Designing a binder around an arginine on a transposase domain

One target arginine stands out at this site: it lies beside a mostly nonpolar patch of methionine, valine, leucine and tyrosine, and it offers a positive charge that a binder can pair with. The target is the transposase IS116/IS110/IS902 C-terminal domain-containing protein from Pseudomonadota, possibly just one domain of it. Transposases are enzymes that move DNA segments within genomes. The binder is a minibinder of 63 residues. Every structure and every verdict on binding below comes from computation; nothing here was measured in a laboratory.

Target sequence: MRALVLRLDAVQAMHTQESNRLEVSRERLEADIESHLEWLNQEMKRLVKQIRQHIDQDPDLKDRQTLLDSIPGVGERTIAMLIAFSVSPQRFDNARQATAFAGLDPRQHESGSSVRGKPRLSKIGRAFLRKSLYMPAMVTLYRTDWGKRFFNRLSASGKAPKLIIAAMMRKLIHVAFGVPKSGKPFDPALHGA
Starting binder sequence: MTAKEFKIKAVEMKGEKELRSFLYQMRLNDDYSEKDIKGAEELQKRLIKEMLNDFIKYMEENQ

A model of the two together, with the target as the first chain:
């Protein structure tokens, strides 16, 4: 599961890099670049389909997906990432471990040492987790009622927008553990305060 | 163009490139509608502008 979501992120990054080359290319390489972009499009579609099948074939993962889908601002690919980090052998048992791992803990010098002591894959997983939370945090803050209230509350307390985005990234991790643990759909009063 | 002005323009161009890359990656992800992308664009532009203003202030304080 985790390997599929990491692969998908890598293929998407390759797509972005290759499209940048197309913008500056003026020669015969444009046809080769366009052919490569089409292959990357098909690879992304294939990986998304494999991730869906993996979740659909596991009742516990499917139940978790259904609960996480109730969170406004959180889409299918974000749910897949959250599931991949919550059910693997190197999973986080709670939101505190996940936020410490991602470097989103307000007191960062007290992050979980057992997660830090793990191998080189933890550095890759950290960058991926932060990247995967950034876009949902942005969308949640701008497009959802609970995210707008969160933004307005922290802005009124003097927080700069960059700090508010980091706070929403942390909040999304906490909600992603809290909603499945409650067994209930997202409730702004319970989960989004 | 002074060296300070060149550095400021380079940071501005980097911010514009980062915005294009950010929006491109959002468009590759079916999770995001055009309304989602438009809202995120406005917030990302604000962050890039704040970064540029902070850099200009830094350059002025270190002349």
């Amino acid at each position: 599961m985790r390997a599929l979501v990491l692969r998908l992120d890598a293929v998407q990054a390759m797509h972005t890099q290759e499209s940048n080359r197309l913008e500056v290319s003026r020669e015969r390489l444009e046809a080769d670049i366009e052919s490569h972009l089409e292959w990357l499009n098909q690879e992304m579609k294939r990986l998304v389909k494999q991730i869906r099948q993996h979740i659909d074939q596991d009742p516990d993962l499917k139940d978790r997906q259904t609960l996480l889908d109730s969170i406004p601002g959180v889409g299918e690919r974000t749910i897949a990432m959250l599931i991949a980090f919550s059910v693997s052998p190197q999973r986080f048992d709670n939101a505190r471990q996940a936020t410490a791992f991602a470097g989103l803990d307000p007191r960062q010098h007290e992050s979980g040492s057992s997660v830090r002591g793990k191998p080189r894959l933890s550095k890759i997983g950290r960058a991926f987790l932060r990247k995967s939370l950034y876009m949902p945090a942005m969308v949640t803050l701008y497009r959802t009622d609970w995210g707008k209230r969160f933004f307005n509350r922290l802005s009124a307390s003097g927080k700069a927008p960059k700090l508010i985005i980091a706070a929403m990234m942390r909040k999304l991790i906490h909600v992603a553990f809290g909603v499945p643990k409650s067994g209930k759909p997202f409730d702004p009063a319970l989960h989004g305060a | 163009m002074t060296a300070k002005e060149f550095k400021i323009k380079a940071v501005e161009m980097k911010g514009e490139k980062e915005l294009r890359s950010f929006l491109y990656q959002m468009r590759l992800n079916d999770d995001y509608s055009e309304k989602d992308i438009k809202g995120a664009e406005e917030l990302q532009k604000r962050l890039i502008k704040e970064m540029l203003n902070d850099f200009i202030k830094y350059m002025e304080e270190n002349q």

The arginine is the target's Arg143. In the starting model, the binder's Asp36, on its second helix, forms a salt bridge with it and also touches the target's Val139. Farther along that helix, binder residues Leu43 and Leu47 cover target residues Met138, Pro161 and Ile165, while Gln44 hydrogen-bonds to Tyr134. On the binder's first helix, Phe22, Tyr24 and Leu28 lie along target helices that include His15, Thr16 and Tyr134. In the loop between the binder's helices, the side chain of Asp31 hydrogen-bonds to the target backbone at Glu76, Arg77 and Thr78, despite the like charge of Glu76 nearby. Each variant below is compared with the current lead, which at first is this starting design.

The first variant, Leu43Phe/Arg46Phe/Leu47Val, changes three positions on the binder's second helix. It is predicted to be neutral, and the current lead stays. Leu43 touches the target's Met138 and Ile165; Phe43 keeps both and adds Leu141, Tyr142 and Phe151. Phe46 settles against Pro161, where Arg46 had only marginal contact. Val47, however, loosens Leu47's hold on Pro161 and Ile165 and loses Lys162. The larger aromatic surface and the smaller valine may offset each other.

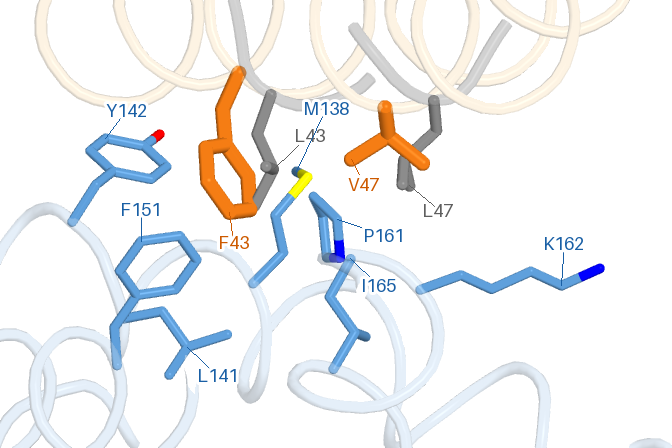
Close-up of Leu43Phe and Leu47Val near target residues Met138, Phe151, Pro161 and Ile165, with old side chains in gray, new ones in orange and the target's residues in blue. Only one of the repeated predictions is pictured each time, with dashes for its possible hydrogen bonds; some don't hold up in repeat predictions, and the text doesn't count them.

Next comes Phe22Tyr/Leu28Tyr/Asp36Glu, with two mutations on the first helix and one on the second. Predicted affinity decreases sharply, so the lead is unchanged. Phe22 had covered target residues Tyr134 and Met135, Leu28 had touched Gln12 and His15, and Asp36 had paired with Arg143. The model no longer places the complex with confidence, so the new contacts can't be read. Asp36Glu keeps the negative charge; one possible cost is the polar hydroxyl that tyrosine brings to position 22.

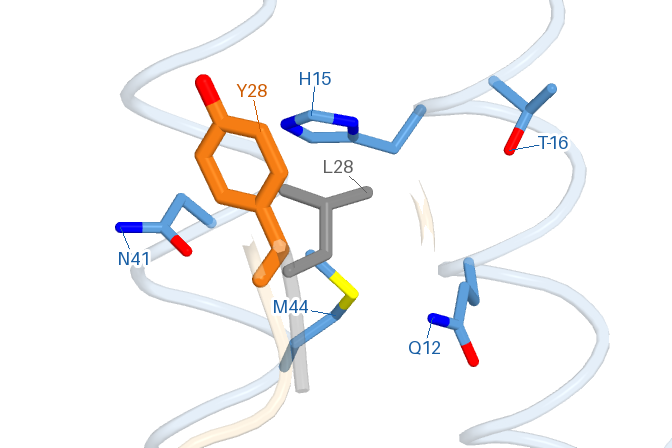
Close-up of Leu28Tyr near target residues Gln12, His15 and Met44.

The variant Leu28Thr/Asp31Tyr/Asp36Tyr touches the first helix, the loop and the second helix. It comes out far behind in the prediction and is not carried forward. In the lead, Asp31 holds the target backbone from Glu76 to Thr78, and Asp36 holds Arg143. With the mutations, the predicted placement becomes unreliable. Replacing both aspartates with bulky, uncharged tyrosines probably removes the Arg143 salt bridge, though the trio can't be pulled apart.

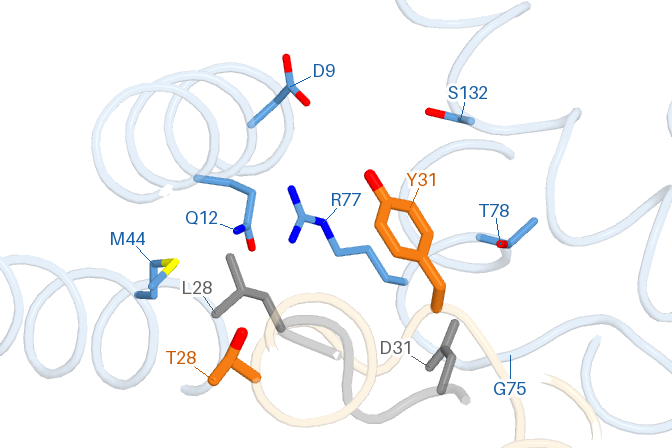
Close-up of Asp31Tyr and Leu28Thr near target residues Gln12, Gly75, Arg77 and Thr78.

In Ser21Ile/Asp31Ser/Glu42Arg, the loop aspartate changes again, alongside one position on each helix. This variant is less likely to bind, by the model, and the lead stays. Here the complex is still placed confidently. Ile21, like Ser21, only grazes the target's Thr16. Arg42 keeps Glu42's hydrogen bond to Tyr142 and lies closer against that ring. Ser31 is the clear loss: its hydrogen bonds to the target backbone are gone, leaving faint contact with Gly75, Glu76 and Arg77. The small, uncharged serine is a likely contributor to the drop.

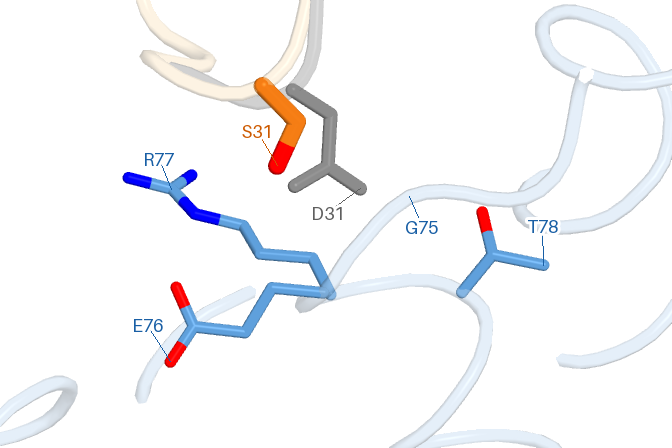
Close-up of Asp31Ser near target residues Gly75, Glu76, Arg77 and Thr78.

Tyr24Phe/Asp36Leu/Glu50Ile comes next. It is predicted to be strongly deleterious, and the lead holds. Tyr24, on the first helix, had hydrogen-bonded to the target's His15 and touched Thr16 and Ser19; Glu50, near the end of the second helix, had only a marginal contact with Pro161. No trustworthy arrangement of the variant emerges. Asp36Leu puts an uncharged side chain opposite Arg143, which may be part of the problem, but the other two mutations remain possible causes.

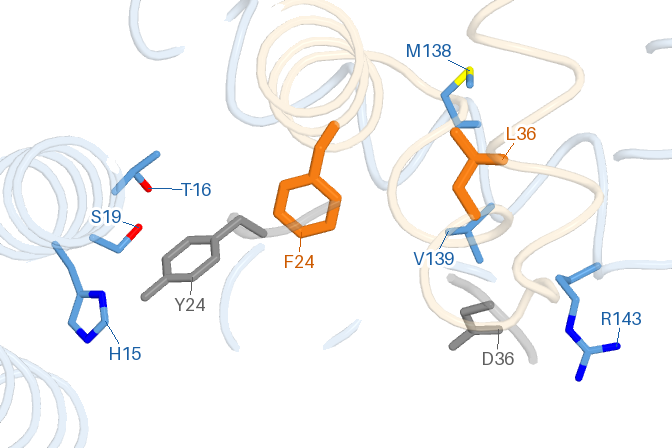
Close-up of Tyr24Phe and Asp36Leu near target residues His15, Ser19, Val139 and Arg143, with the variant laid onto the earlier design's pose.

The variant Gly39Glu/Glu42Asp/Leu43Ile stays entirely on the second helix. Predicted affinity falls steeply, and nothing is carried forward. Gly39 sits at the edge of the target's Tyr142, Glu42 hydrogen-bonds to that same residue, and Leu43 covers Met138 and Ile165. The model can't settle on a pose for the changed protein. Glutamate adds bulk and charge where glycine has no side chain, a plausible source of trouble beside Tyr142.

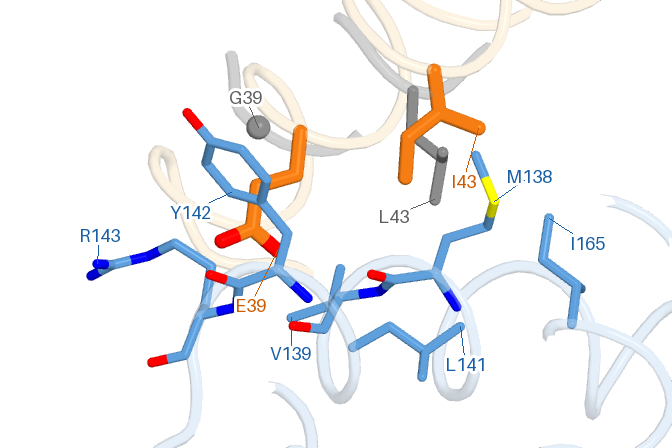
Close-up of Leu43Ile and Gly39Glu near target residues Met138, Tyr142, Arg143 and Ile165, with the variant laid onto the earlier design's pose.

Then there is Asp31Gln/Gln44Trp/Glu50Met. By the model, it is far less likely to bind, and the lead remains as it was. Asp31's grip on the target backbone and Gln44's hydrogen bond to Tyr134 are both put at risk, and the variant's position on the target becomes uncertain. Glutamine is polar but longer than aspartate and uncharged, so it may be a poor stand-in at the loop. The large tryptophan could matter as well.

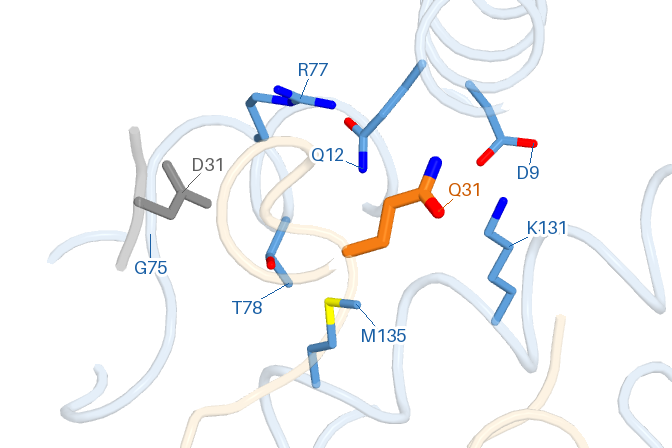
Close-up of Asp31Gln near target residues Gly75, Arg77, Thr78 and Lys131, with the variant laid onto the earlier design's pose.

Ile37Val/Gln44Leu/Glu50Asn returns to the second helix. The variant comes out behind in the prediction, and the lead is kept. Position 37 has no steady contact with the target before or after. Leu44 exchanges Gln44's hydrogen bond to Tyr134 for nonpolar contact with Tyr134 and Met138, and Asn50 gives up a marginal contact with Pro161. These modest exchanges don't show which mutation is responsible.

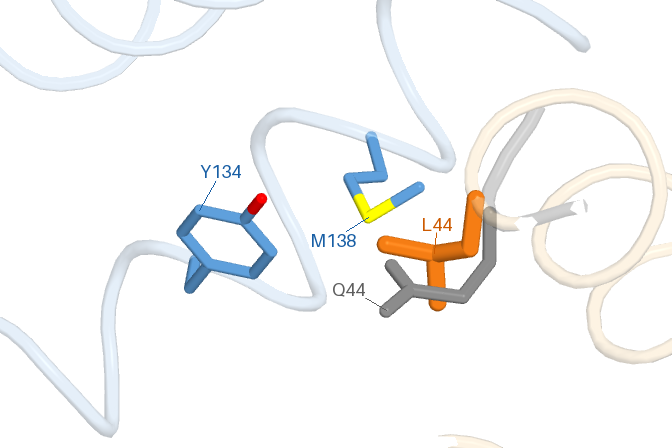
Close-up of Gln44Leu near target residues Tyr134 and Met138.

With Tyr24Arg/Asp36Ser/Leu47Arg, arginine enters at two contact positions. Predicted affinity drops by a large margin, and the lead is unchanged. Tyr24 had touched the target's His15, Thr16 and Ser19, while Leu47 had covered Pro161, Lys162 and Ile165. Those contacts can't be followed, because no dependable pose comes back. Arg47 would bring positive charge close to Lys162, a likely mismatch, and Ser36 has no charge to pair with Arg143.

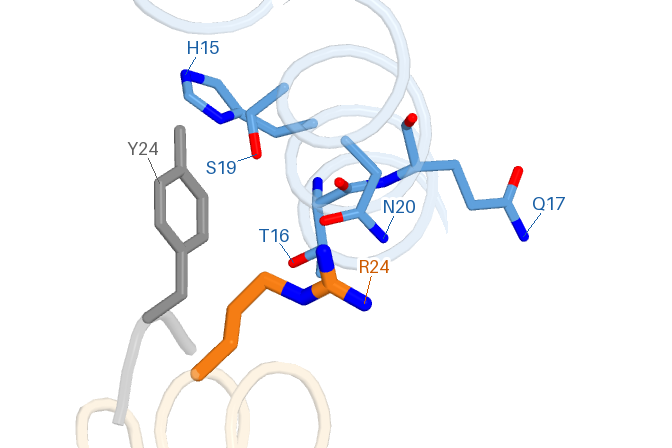
Close-up of Tyr24Arg near target residues His15, Thr16, Ser19 and Asn20, with the variant laid onto the earlier design's pose.

The variant Leu43Phe/Arg46Phe/Met51Glu pairs two phenylalanines with a glutamate farther along the second helix. It comes out ahead in the prediction and becomes the current lead. Phe43 keeps Met138 and Ile165 and adds the target's Leu141 and Tyr142, while Phe46 lies against Pro161. The backbones of Asp36 and Ala40 also gain hydrogen bonds to Tyr142. Position 51 has no steady contact either way. More aromatic surface over a nonpolar patch probably helps, but the same two phenylalanines were neutral alongside Leu47Val, so they don't earn sole credit.

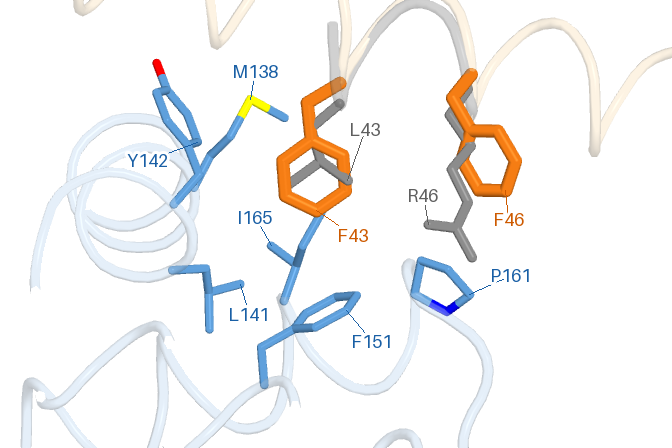
Close-up of Leu43Phe and Arg46Phe near target residues Met138, Leu141, Tyr142 and Pro161.

On this new lead, Leu28Phe/Asp31Asn/Ala40Lys is tried. It is predicted to be strongly deleterious, so the lead stands. Leu28 touches the target's Gln12, His15 and Met44, Asp31 keeps its backbone hydrogen bonds, and the backbone of Ala40 hydrogen-bonds to Tyr142. The model offers no reliable pose with the mutations. Asparagine is close to aspartate in size but lacks its charge, which hints that the charge itself matters in the loop, although Phe28 or Lys40 could be to blame.

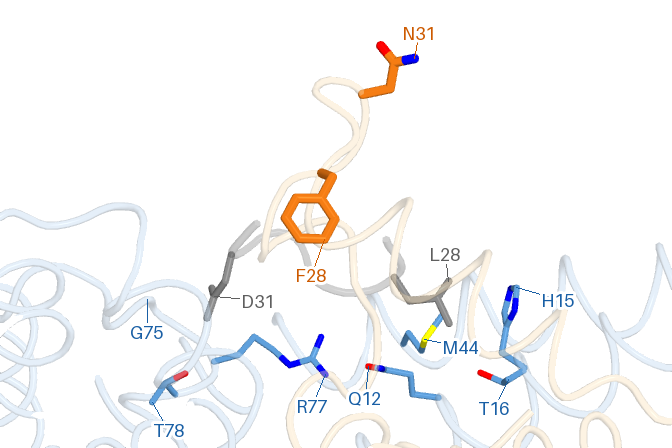
Close-up of Asp31Asn and Leu28Phe near target residues Gln12, Met44, Arg77 and Thr78, with the variant laid onto the earlier design's pose.

Phe22Tyr/Asp36Ala/Gly39Asn revisits three positions. The variant falls far behind the lead in predicted affinity and is dropped. Phe22 now covers Tyr134, Met135 and Met138 on the target, and Asp36 still forms its salt bridge with Arg143. Confidence in the placement is lost once more. Alanine can't make that salt bridge, a plausible reason for much of the fall, though the variant doesn't isolate it.

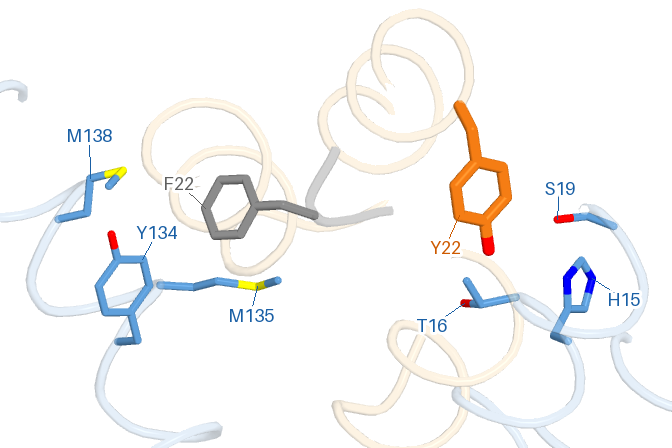
Close-up of Phe22Tyr near target residues Tyr134, Met135 and Met138, with the variant laid onto the earlier design's pose.

Tyr32Glu/Gln44Arg/Phe46Leu joins a loop mutation to two on the second helix. It is much less likely to bind, by the model, and the lead stays. Tyr32 rests on the target's Met135 and Val139, Gln44 reaches Tyr134 and Met138, and Phe46 covers Pro161. What replaces these contacts is unknown, since the predicted complex is not well defined. A charged glutamate in place of an aromatic ring probably suits Met135 and Val139 poorly.

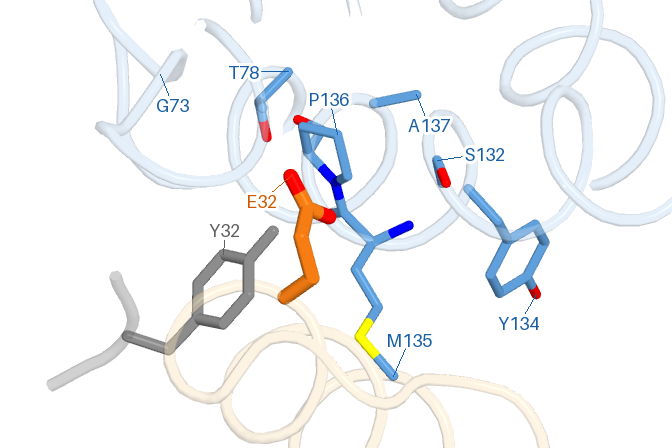
Close-up of Tyr32Glu near target residues Thr78, Tyr134, Met135 and Pro136, with the variant laid onto the earlier design's pose.

Ser21Asn/Phe22Leu/Tyr24Phe changes a short stretch of the first helix. It is predicted to be beneficial and becomes the current lead. Asn21 touches the target's Thr16 and hydrogen-bonds to Asn20, where Ser21 had done little. Leu22 keeps Tyr134 and Met135 but releases Met138. Phe24 gives up the hydrogen bond to His15, yet still lies against Thr16 and Ser19 and reaches Asn20. Arg20 also gains a hydrogen bond to the target's Asn20. The new polar contacts may outweigh the lost one, but the three mutations arrive together.

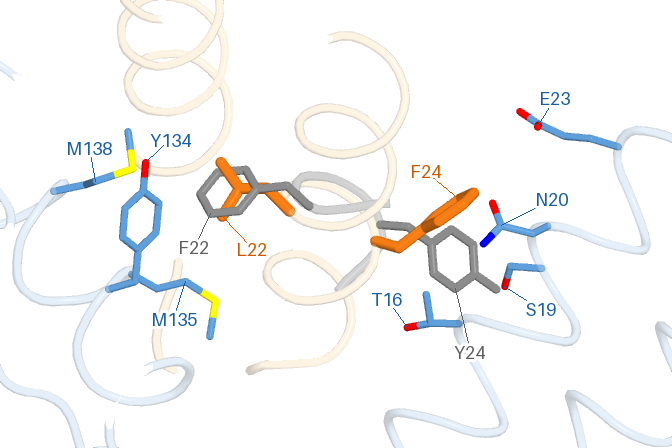
Close-up of Tyr24Phe and Phe22Leu near target residues Thr16, Ser19, Asn20 and Tyr134.

The variant Glu42Lys/Gln44Phe/Glu50Asn is built on that lead. Predicted affinity decreases, and the lead is kept. Lys42, like Glu42 in this lead, makes no steady contact. Phe44 lies against Tyr134 but loses Gln44's hydrogen bond to it, while Asn50 gains contact with Pro161. Elsewhere, Leu22 shifts from Tyr134 to Met138, and Asp36 loses its contact with Val139. With gains and losses mixed, the contacts don't single out a cause.

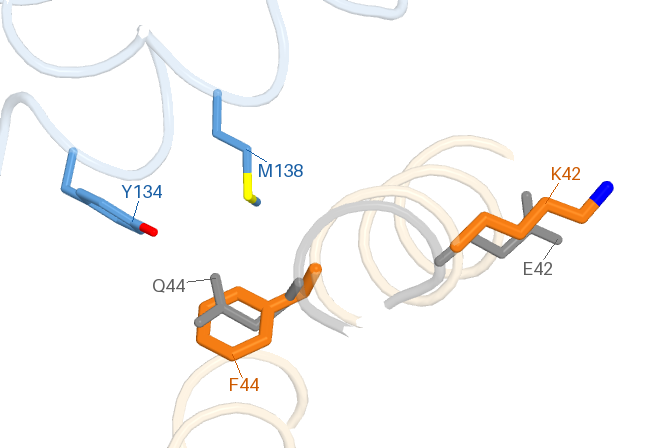
Close-up of Gln44Phe and Glu42Lys near target residues Tyr134 and Met138.

Glu12Lys/Ala40Gly/Gln44Phe tests the same phenylalanine in other company. Its predicted affinity is essentially unchanged, and the lead is retained. Position 12 has no steady contact before or after. Gly40 keeps the backbone hydrogen bond to Tyr142, and Phe44 only skims Tyr134 and Met138. Arg20 and Asn21 lose their hydrogen bonds to the target's Asn20, while Phe43 gains contact with Phe151. Why these shifts balance out is not clear from the contacts.

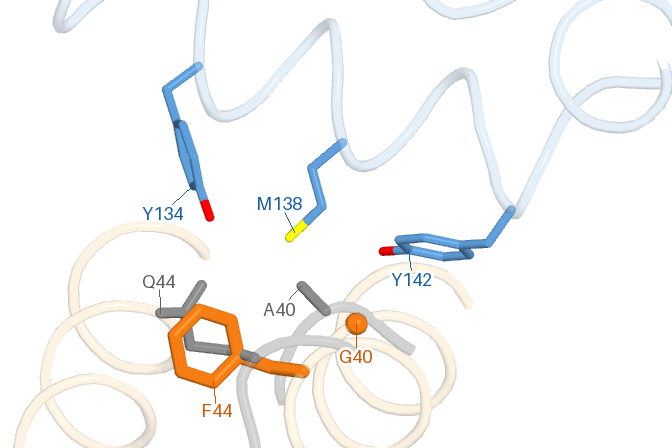
Close-up of Ala40Gly and Gln44Phe near target residues Tyr134, Met138 and Tyr142.

The best design overall is therefore the one with Ser21Asn/Phe22Leu/Tyr24Phe added to Leu43Phe/Arg46Phe/Met51Glu, and it is predicted to bind better than the starting design.

Final binder sequence: MTAKEFKIKAVEMKGEKELRNLLFQMRLNDDYSEKDIKGAEEFQKFLIKEELNDFIKYMEENQ

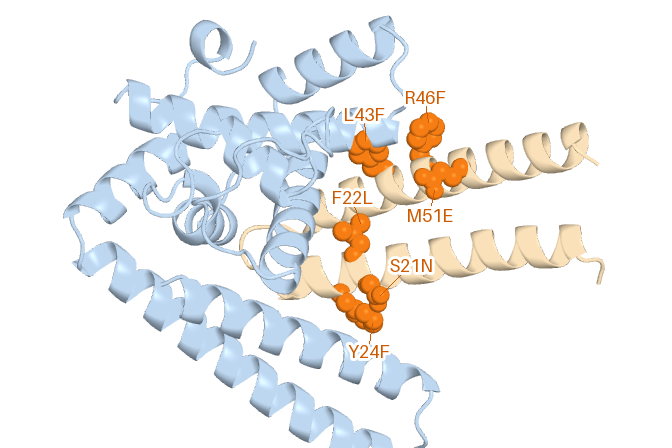
The whole final complex, with the target in pale blue, the binder in pale orange, and the side chains that differ from the start shown as orange spheres.

What does this target want from a binder? The predictions favor an aspartate at binder position 36, facing Arg143. Glutamate, tyrosine, leucine, serine and alanine all appear there in variants that fall far behind, though never alone. They also favor aspartate at loop position 31, beside the target backbone from Glu76 to Thr78. Tyrosine, serine, glutamine and asparagine all accompany losses, so removing the like charge near Glu76 brings no visible benefit.

Around Met138, Tyr142 and Pro161, the predictions favor broad nonpolar side chains: phenylalanine at 43 and 46, with leucine kept at 47. Arginine at 47 is best avoided. On the first helix, leucine at 28 looks worth keeping, since threonine, tyrosine and phenylalanine all appear in steep losses. Position 22 seems to accept phenylalanine or leucine but not tyrosine, and position 24 can do without its hydroxyl in the right company. Asparagine at 21 is a promising partner for the target's Asn20.

Glutamine at 44 is a sensible default, as no replacement improves the prediction, and tyrosine at 32 is safer than a charge. Bulk at glycine 39 and lysine at 40 are also poor bets. Because the mutations came in threes, these are leanings rather than proofs, and testing them one at a time would sharpen them.